The target is a DUF1367 family protein from Pseudomonadota, possibly a single domain of it.

Target sequence: MQFDLVKHPGGVFALADDIDLPRINRFKTGLTYTAEIKLSRHPIFHQKMFVFFKFCFSYWAAERLGLDCMDEKSQFDRFRKDLTILAGFYEQTMRLDGTIRTEAKSLSFASMEQEEFESCYSAMINAAIKHVFANTKDQSILNRLQAFF

Starting binder: SMTFKEIRDWIISELEKRLKSSKSKKDKKAFEEYIEELKKAKNPNEFNKVIWKAIDTEVPEVSLDTKFLFYFLAQAFFDFLEEEDYLDD

Folding the sequences together gives this model.
């Protein structure tokens, strides 16, 4: 079982993506676990993806009515997950009533090959162009989106 | 390729230029404190922590153009980190 982690001050490792919380909650609080930790093939990628999401969110939110009354952190988290789904990175499960639940997929960058990374950020950029920037033709925006990666 | 000092100084200079031209008191205060923290960073690790803190938290309400400039400069620094093989190994 593999998780992407970020090292924090004080010798603490935490999940890089809160989408992984259900997977880690299977571990029992108070027990000692042994883990092997490896440097990711793309160690800065989580930071690059996060600043990409912040850019897209700030653009998307700038003209939305009613967002000033909402918790910005929660709104950003929902936005990030929705864009991930729209980029094609999702999992589906069936509810008890037979309807389909679609949730954003946690991406394990530690195991990705270079071509997988390129496909991942290309899909994210394309989803952002289509769904956040309304298929803009503004070359300044298009160039900026590609420069994140 | 740039040294850490070169990219650090460039990022700080661009933020200072924006703040000198800004008419918003909130933009100026928010990024003056941020710039001072960036100036204290002695190495890429410390600089990255300050950048990451600002990205991770809600940056105090600033103009959209200032947010975009910051995200662009952060992206440029992340490219520097990746290019310089800034690994703990």
């Amino acid at each position: 079982m593999q998780f992407d982690l970020v090292k924090h001050p004080g010798g603490v490792f935490a999940l890089a993506d809160d989408i992984d919380l259900p997977r880690i909650n299977r571990f029992k609080t108070g027990l000692t676990y042994t883990a092997e930790i490896k440097l990711s093939r793309h160690p800065i990628f989580h930071q690059k993806m996060f600043v990409f999401f912040k850019f897209c969110f700030s653009y998307w939110a700038a003209e939305r009515l009613g967002l000033d009354c909402m918790d910005e952190k929660s709104q950003f988290d929902r936005f990030r997950k929705d864009l991930t789904i729209l980029a094609g990175f999702y999992e589906q499960t069936m509810r008890l009533d037979g309807t389909i639940r679609t949730e954003a997929k946690s991406l394990s960058f530690a195991s990705m090959e270079q071509e997988e990374f390129e496909s991942c950020y290309s899909a994210m950029i394309n989803a952002a162009i289509k769904h956040v920037f309304a298929n803009t033709k503004d070359q300044s925006i298009l160039n900026r989106l590609q420069a994140f990666f | 390729s740039m040294t850490f000092k070169e990219i650090r100084d460039w990022i700080i200079s661009e933020l200072e230029k924006r703040l000198k031209s800004s008419k918003s008191k909130k933009d100026k205060k928010a990024f003056e404190e941020y710039i001072e923290e960036l100036k204290k960073a002695k190495n890429p690790n410390e600089f990255n922590k300050v950048i990451w803190k600002a990205i991770d938290t809600e940056v105090p309400e600033v103009s959209l153009d200032t947010k975009f400039l910051f995200y662009f400069l952060a992206q440029a620094f992340f490219d520097f980190l990746e290019e310089e093989d800034y690994l703990d190994d």

Every structure and every effect on binding described here was computed rather than measured.

## Design 1: p.Ile55Phe

In the starting binder, the first baseline, Ile55 of helix 3 rested against the target's Phe50 and Val51. With phenylalanine there, predicted affinity decreased. The binder could not be placed reliably, so the cause is uncertain, but a rigid ring may have been too bulky for the space.

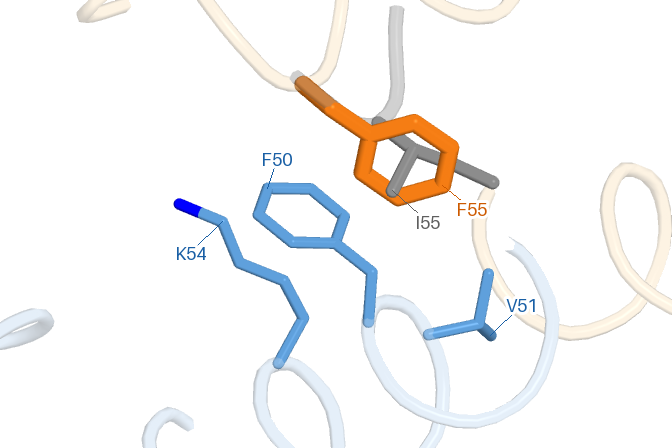
Close-up of p.Ile55Phe with target Phe50, Val51 and Lys54; in close-ups the old side chain is gray, the new one orange and the target's residues blue. Throughout, dashed lines are the polar contacts of just the one model drawn; some don't hold up in repeat predictions, and the text doesn't count them.

## Design 2: p.Phe78Glu

Phe78, in binder helix 4, lay across the target's Ile44, Gln47, Lys48 and Val51. The calculation disfavored glutamate and gave no dependable binding arrangement. Although an acid could in principle pair with that lysine, losing the ring's broad nonpolar surface probably mattered more.

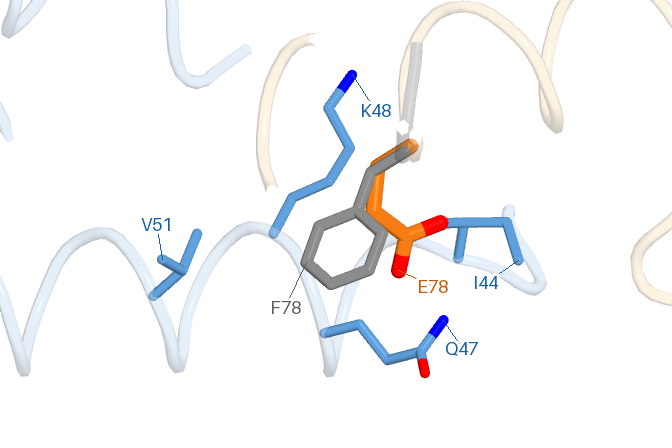
p.Phe78Glu laid onto the baseline's pose, with target Ile44, Gln47, Lys48 and Val51.

## Design 3: p.Ala74Arg/p.Gln75Lys

In helix 4, Ala74 grazed the target's Val51, while Gln75 contacted target Ala147 and Phe148 and hydrogen-bonded to the backbone of the former. The modelled interaction got weaker, and the binder's position became uncertain. Long, positively charged side chains may suit this nonpolar patch poorly, though neither change can be blamed alone.

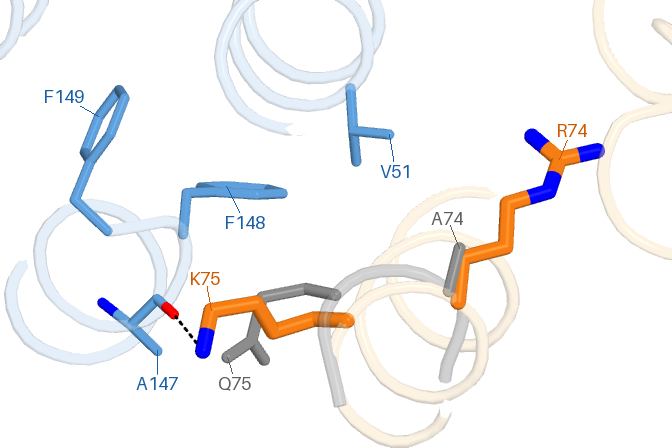
p.Ala74Arg/p.Gln75Lys with target Val51, Ala147, Phe148 and Phe149.

## Design 4: p.Leu64Phe

Leu64, also in helix 4, sat against the target's Ser58. Replacing it with phenylalanine was predicted to destabilize the complex. No trustworthy placement emerged; the larger, flatter side chain may have fitted less well against the target's helix.

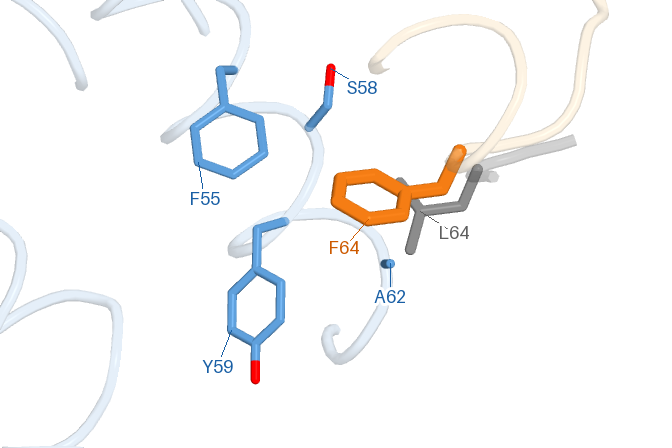
p.Leu64Phe with target Phe55, Ser58, Tyr59 and Ala62.

## Design 5: p.Glu58Trp

Glu58, in a binder loop, only brushed the target's Lys73. Tryptophan lowered predicted affinity and left the docking unresolved. So marginal a contact explains little, although a favorable attraction between opposite charges may have been lost.

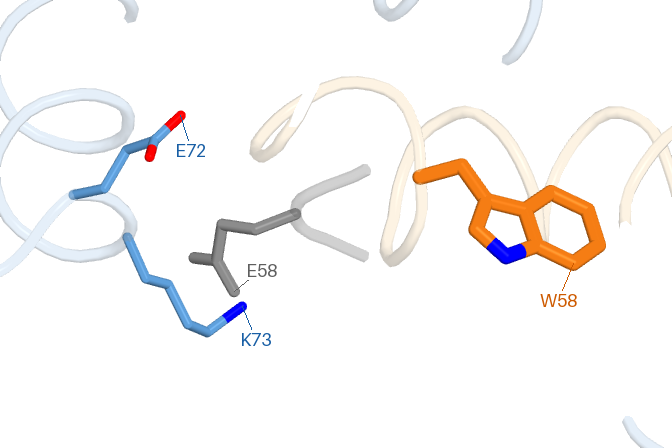
p.Glu58Trp laid onto the baseline's pose, with target Glu72 and Lys73.

## Design 6: p.Phe68Leu

Phe68 of helix 4 leaned on the target's Phe55 and Tyr59. With leucine, the modelled interaction got stronger, and this design became the baseline.

Leu68 kept the contact with target Phe55 and met Ile141 in place of Tyr59. Elsewhere, binder Trp52 reached target Val6 and Pro9, and binder Leu64 reached target Ala62, while binder Tyr71 lost its hydrogen bond to target Ser58. A smaller but still hydrophobic side chain probably let the helix settle more comfortably.

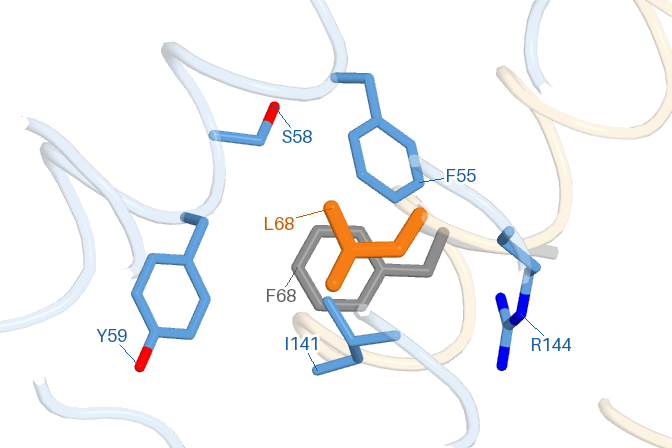
p.Phe68Leu with target Phe55, Ser58, Tyr59, Ile141 and Arg144.

## Design 7: p.Asp79Met

Asp79 of helix 4 formed a salt bridge with the target's Lys48. Methionine was disfavored by the calculation. It made only a glancing contact with target Ala147, and the binder also lost the contacts of Trp52 with target Val6 and Pro9 and of Phe72 with target Arg144. A charge pair had apparently been given up for very little packing.

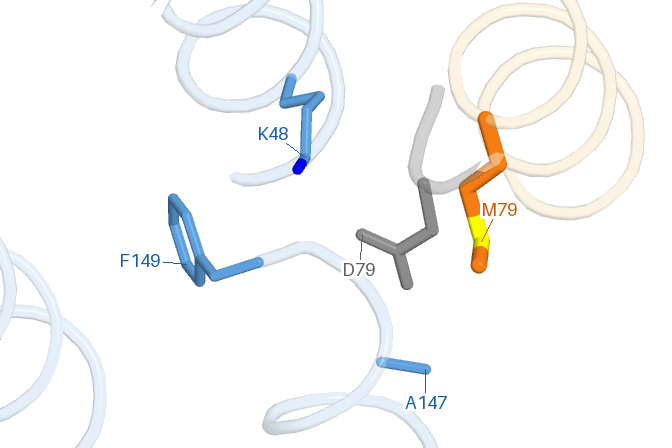
p.Asp79Met with target Lys48, Ala147 and Phe149.

## Design 8: p.Leu64Pro

In the baseline, binder Leu64 touched the target's Ser58, Tyr59 and Ala62. Proline made predicted affinity fall sharply.

Pro64 retained only Ala62, and binder Trp52 lost target Pro9. New contacts, a salt bridge from binder Lys67 to target Glu72 and packing of binder Leu68 on target Ser58, did not compensate. Proline has a short reach and no backbone NH, so it may have both reduced packing and disturbed helix 4.

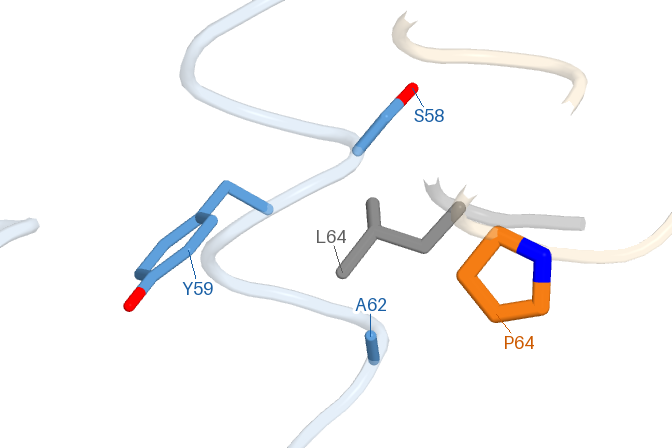
p.Leu64Pro with target Ser58, Tyr59 and Ala62.

## Design 9: p.Gln75Arg/p.Leu81Phe

Binder Gln75 now lay against the target's Phe148 and hydrogen-bonded to its backbone, while Leu81, farther along helix 4, contacted target Ile44. The pair of changes was predicted to destabilize the complex greatly, with no reliable geometry to inspect. As in design 3, a positive charge at position 75 may have been unwelcome, but the new ring at 81 could equally have been responsible.

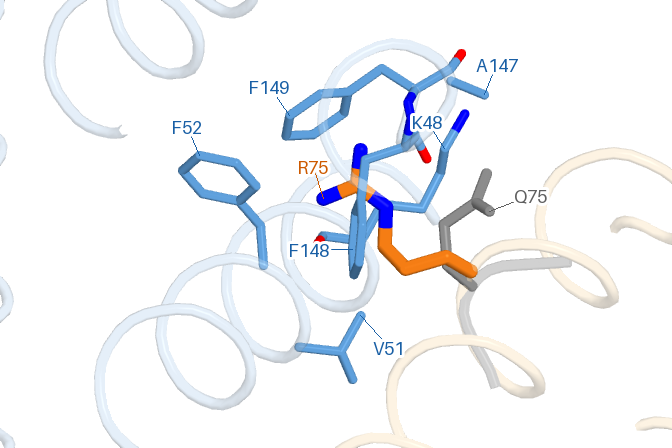
The p.Gln75Arg change laid onto the baseline's pose, with target Lys48, Val51, Phe52, Ala147, Phe148 and Phe149.

## Design 10: p.Leu68Thr

Binder Leu68 bridged the target's Phe55 and Ile141. With threonine, the modelled interaction got much weaker and the binder had no well-defined position. Shorter, partly polar and less suited to helices, threonine probably could not fill this hydrophobic site. Smaller was evidently not always better here.

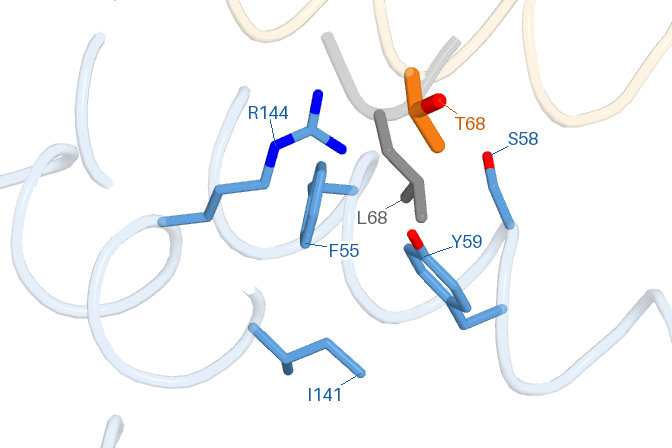
p.Leu68Thr with target Phe55, Ser58, Tyr59, Ile141 and Arg144.

## Design 11: p.Phe72Ala/p.Ala74Glu

In helix 4, Phe72 rested on the target's Arg144 and Phe148, and Ala74 lightly touched target Val51. The calculation strongly disfavored the combination and could not settle on a binding mode. Removing the ring or placing a charge beside the valine could have been costly; this design did not separate the two.

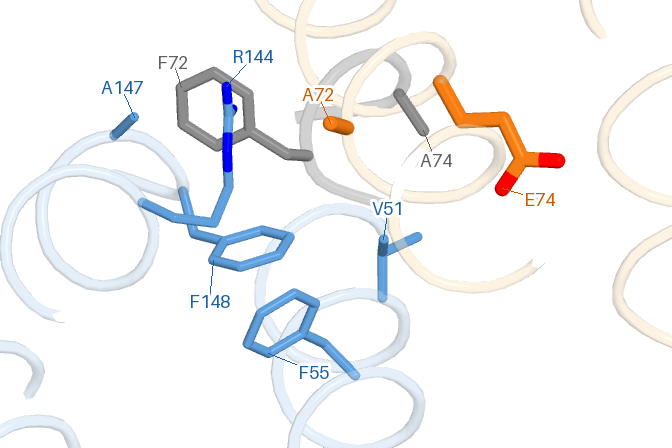
p.Phe72Ala/p.Ala74Glu with target Val51, Phe55, Arg144, Ala147 and Phe148.

## Design 12: p.Asp89Asn

Asp89, in the loop at the binder's C-terminus, had no consistent contact with the target. Predicted affinity increased with asparagine, and the change was carried into the baseline.

Asn89 just skimmed target Leu39. Binder Leu69 gained a contact with target Arg144, and binder Trp52 lost target Pro9. The change removed a negative charge, but these contacts do not clearly explain the gain.

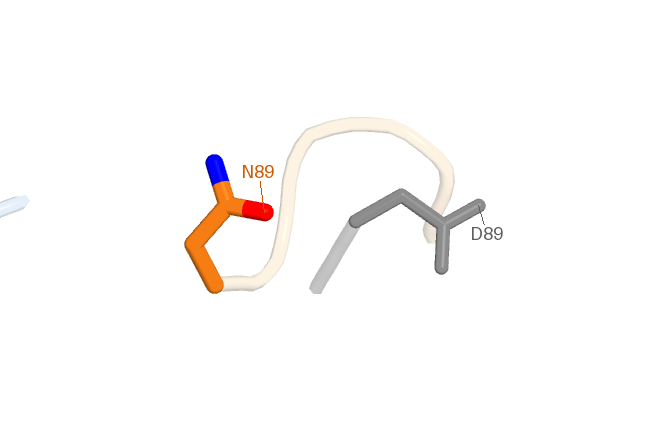
p.Asp89Asn with the old binder laid onto the new pose; no target residue is close enough to be drawn.

## Design 13: p.Ile55Leu/p.Asp79Trp

Binder Ile55 contacted the target's Phe50 and Val51, and binder Asp79 paired with target Lys48. Changing both brought a large decrease in predicted affinity.

Leu55 kept only Phe50. Trp79 lay against target Lys48 and Phe149 and hydrogen-bonded to the backbone of Ala147, but the salt bridge was gone. So were the hydrogen bond from binder Asn48 to target Gln47 and the contacts of binder Leu68 and Leu69 with target Ile141 and Arg144, respectively. Either change may have unseated the helices, although design 7 had already suggested that the aspartate was valuable.

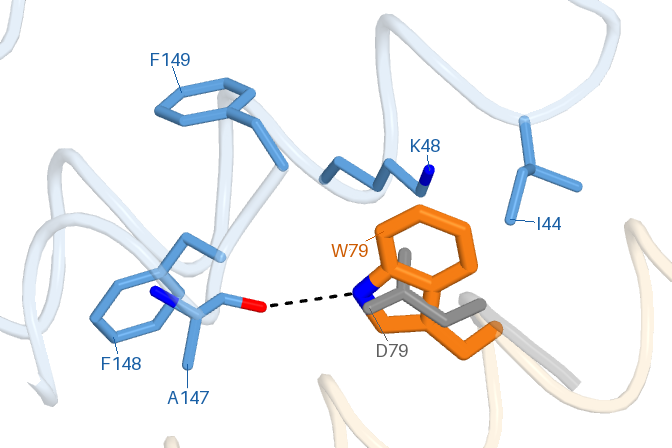
The p.Asp79Trp change with target Ile44, Lys48, Ala147, Phe148 and Phe149.

## Design 14: p.Phe72Ser/p.Glu82Met

In helix 4, Phe72 now touched the target's Arg144 and Ala147, while Glu82 formed a salt bridge with target Lys48. Together, the changes were predicted to stabilize the complex, and both entered the baseline.

Ser72 hydrogen-bonded to the backbone of target Arg144, and Met82 spread over target Ile44, Phe45 and Lys48. Binder Asp65 gained a salt bridge with Arg144. Binder Gln75 met target Val51 and exchanged a hydrogen bond to the target's Ala147 backbone for one to Tyr121.

With binder Asp79 still paired to Lys48, position 82 may have been more useful for nonpolar packing, but neither change was tested alone. The ring at 72 was dispensable in this combination, which casts suspicion on Glu74 in design 11, although alanine also lacks serine's hydroxyl.

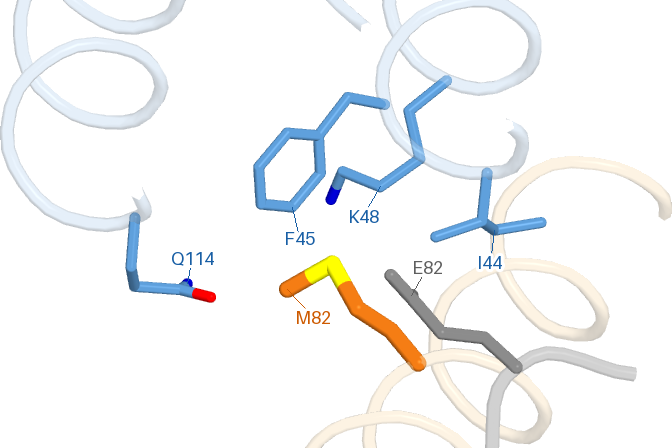
The p.Glu82Met change with target Ile44, Phe45, Lys48 and Gln114.

## Design 15: p.Leu87Asn

Leu87, in the binder's C-terminal loop, had no persistent target contact in this baseline. Asparagine left predicted affinity essentially unchanged and was not kept. It made no lasting contact either, consistent with a position outside the interface.

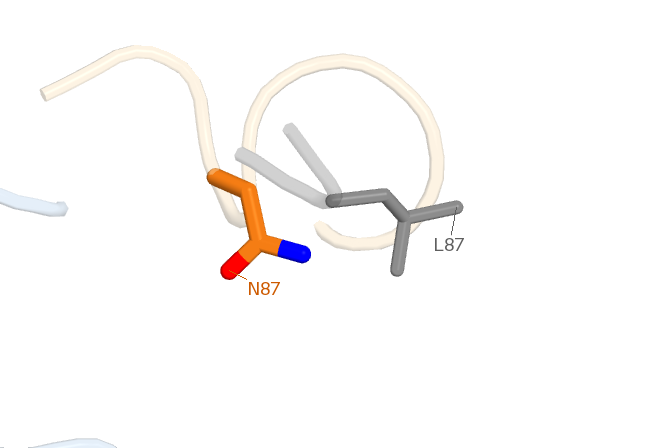
p.Leu87Asn, with no target residue close enough to be drawn.

## Design 16: p.Leu68Glu

Binder Leu68 still lay between the target's Phe55 and Ile141. Glutamate was heavily disfavored by the calculation, and no credible arrangement was found. Burying a carboxylate among hydrophobic side chains would carry a steep cost in lost hydration, which is the likely reason.

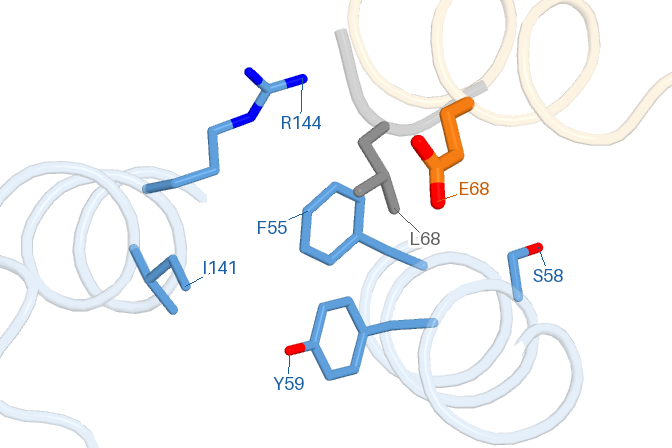
p.Leu68Glu with target Phe55, Ser58, Tyr59, Ile141 and Arg144.

## What the predictions favor

The best binder overall was design 14, carrying p.Phe68Leu/p.Phe72Ser/p.Glu82Met/p.Asp89Asn. Its interface was modelled with confidence, and its predicted interaction was much stronger than that of the starting binder.

Final binder: SMTFKEIRDWIISELEKRLKSSKSKKDKKAFEEYIEELKKAKNPNEFNKVIWKAIDTEVPEVSLDTKLLFYSLAQAFFDFLMEEDYLDN

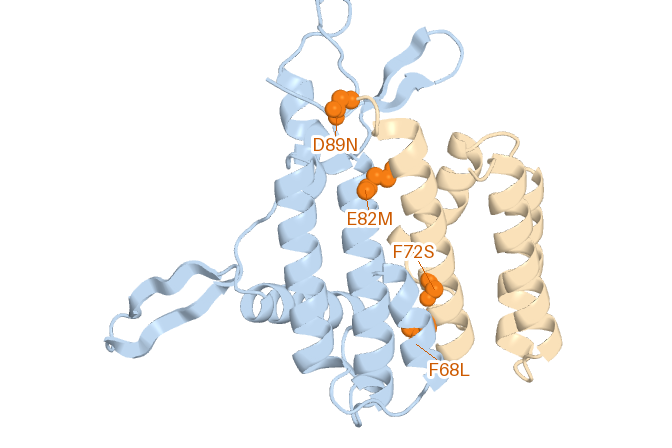
The whole final complex, with the target pale blue, the binder pale orange and the side chains that differ from the start as orange spheres.

The predictions favored well-fitted nonpolar side chains against the target's helices. Binder helix 4 carried most of the interface: Leu64 on target Ser58 and Ala62, Leu68 on Phe55 and Ile141, and aromatic Phe78 on Ile44, Gln47, Lys48 and Val51. Binder Tyr71, never varied, covered target Val51, Lys54 and Phe55, while binder Leu81, Met82 and Tyr86 gathered around target Ile44. From helix 3, Trp52 and Ile55 covered target Phe50.

Polar side chains appeared to suit positions with a specific partner: binder Asp79 with target Lys48, Asp65 with Arg144, Ser72 with the Arg144 backbone, Gln75 with Tyr121, and Asn48 with Gln47. Asparagine was also preferred to aspartate at binder position 89, for unclear reasons.

The calculations argued against phenylalanine at binder positions 55, 64 and 68, tryptophan at 58, proline at 64, threonine or glutamate at 68, glutamate at 78, and giving up the acid at 79. Charges at 74 and 75 also looked best avoided, though they were tested only alongside other changes.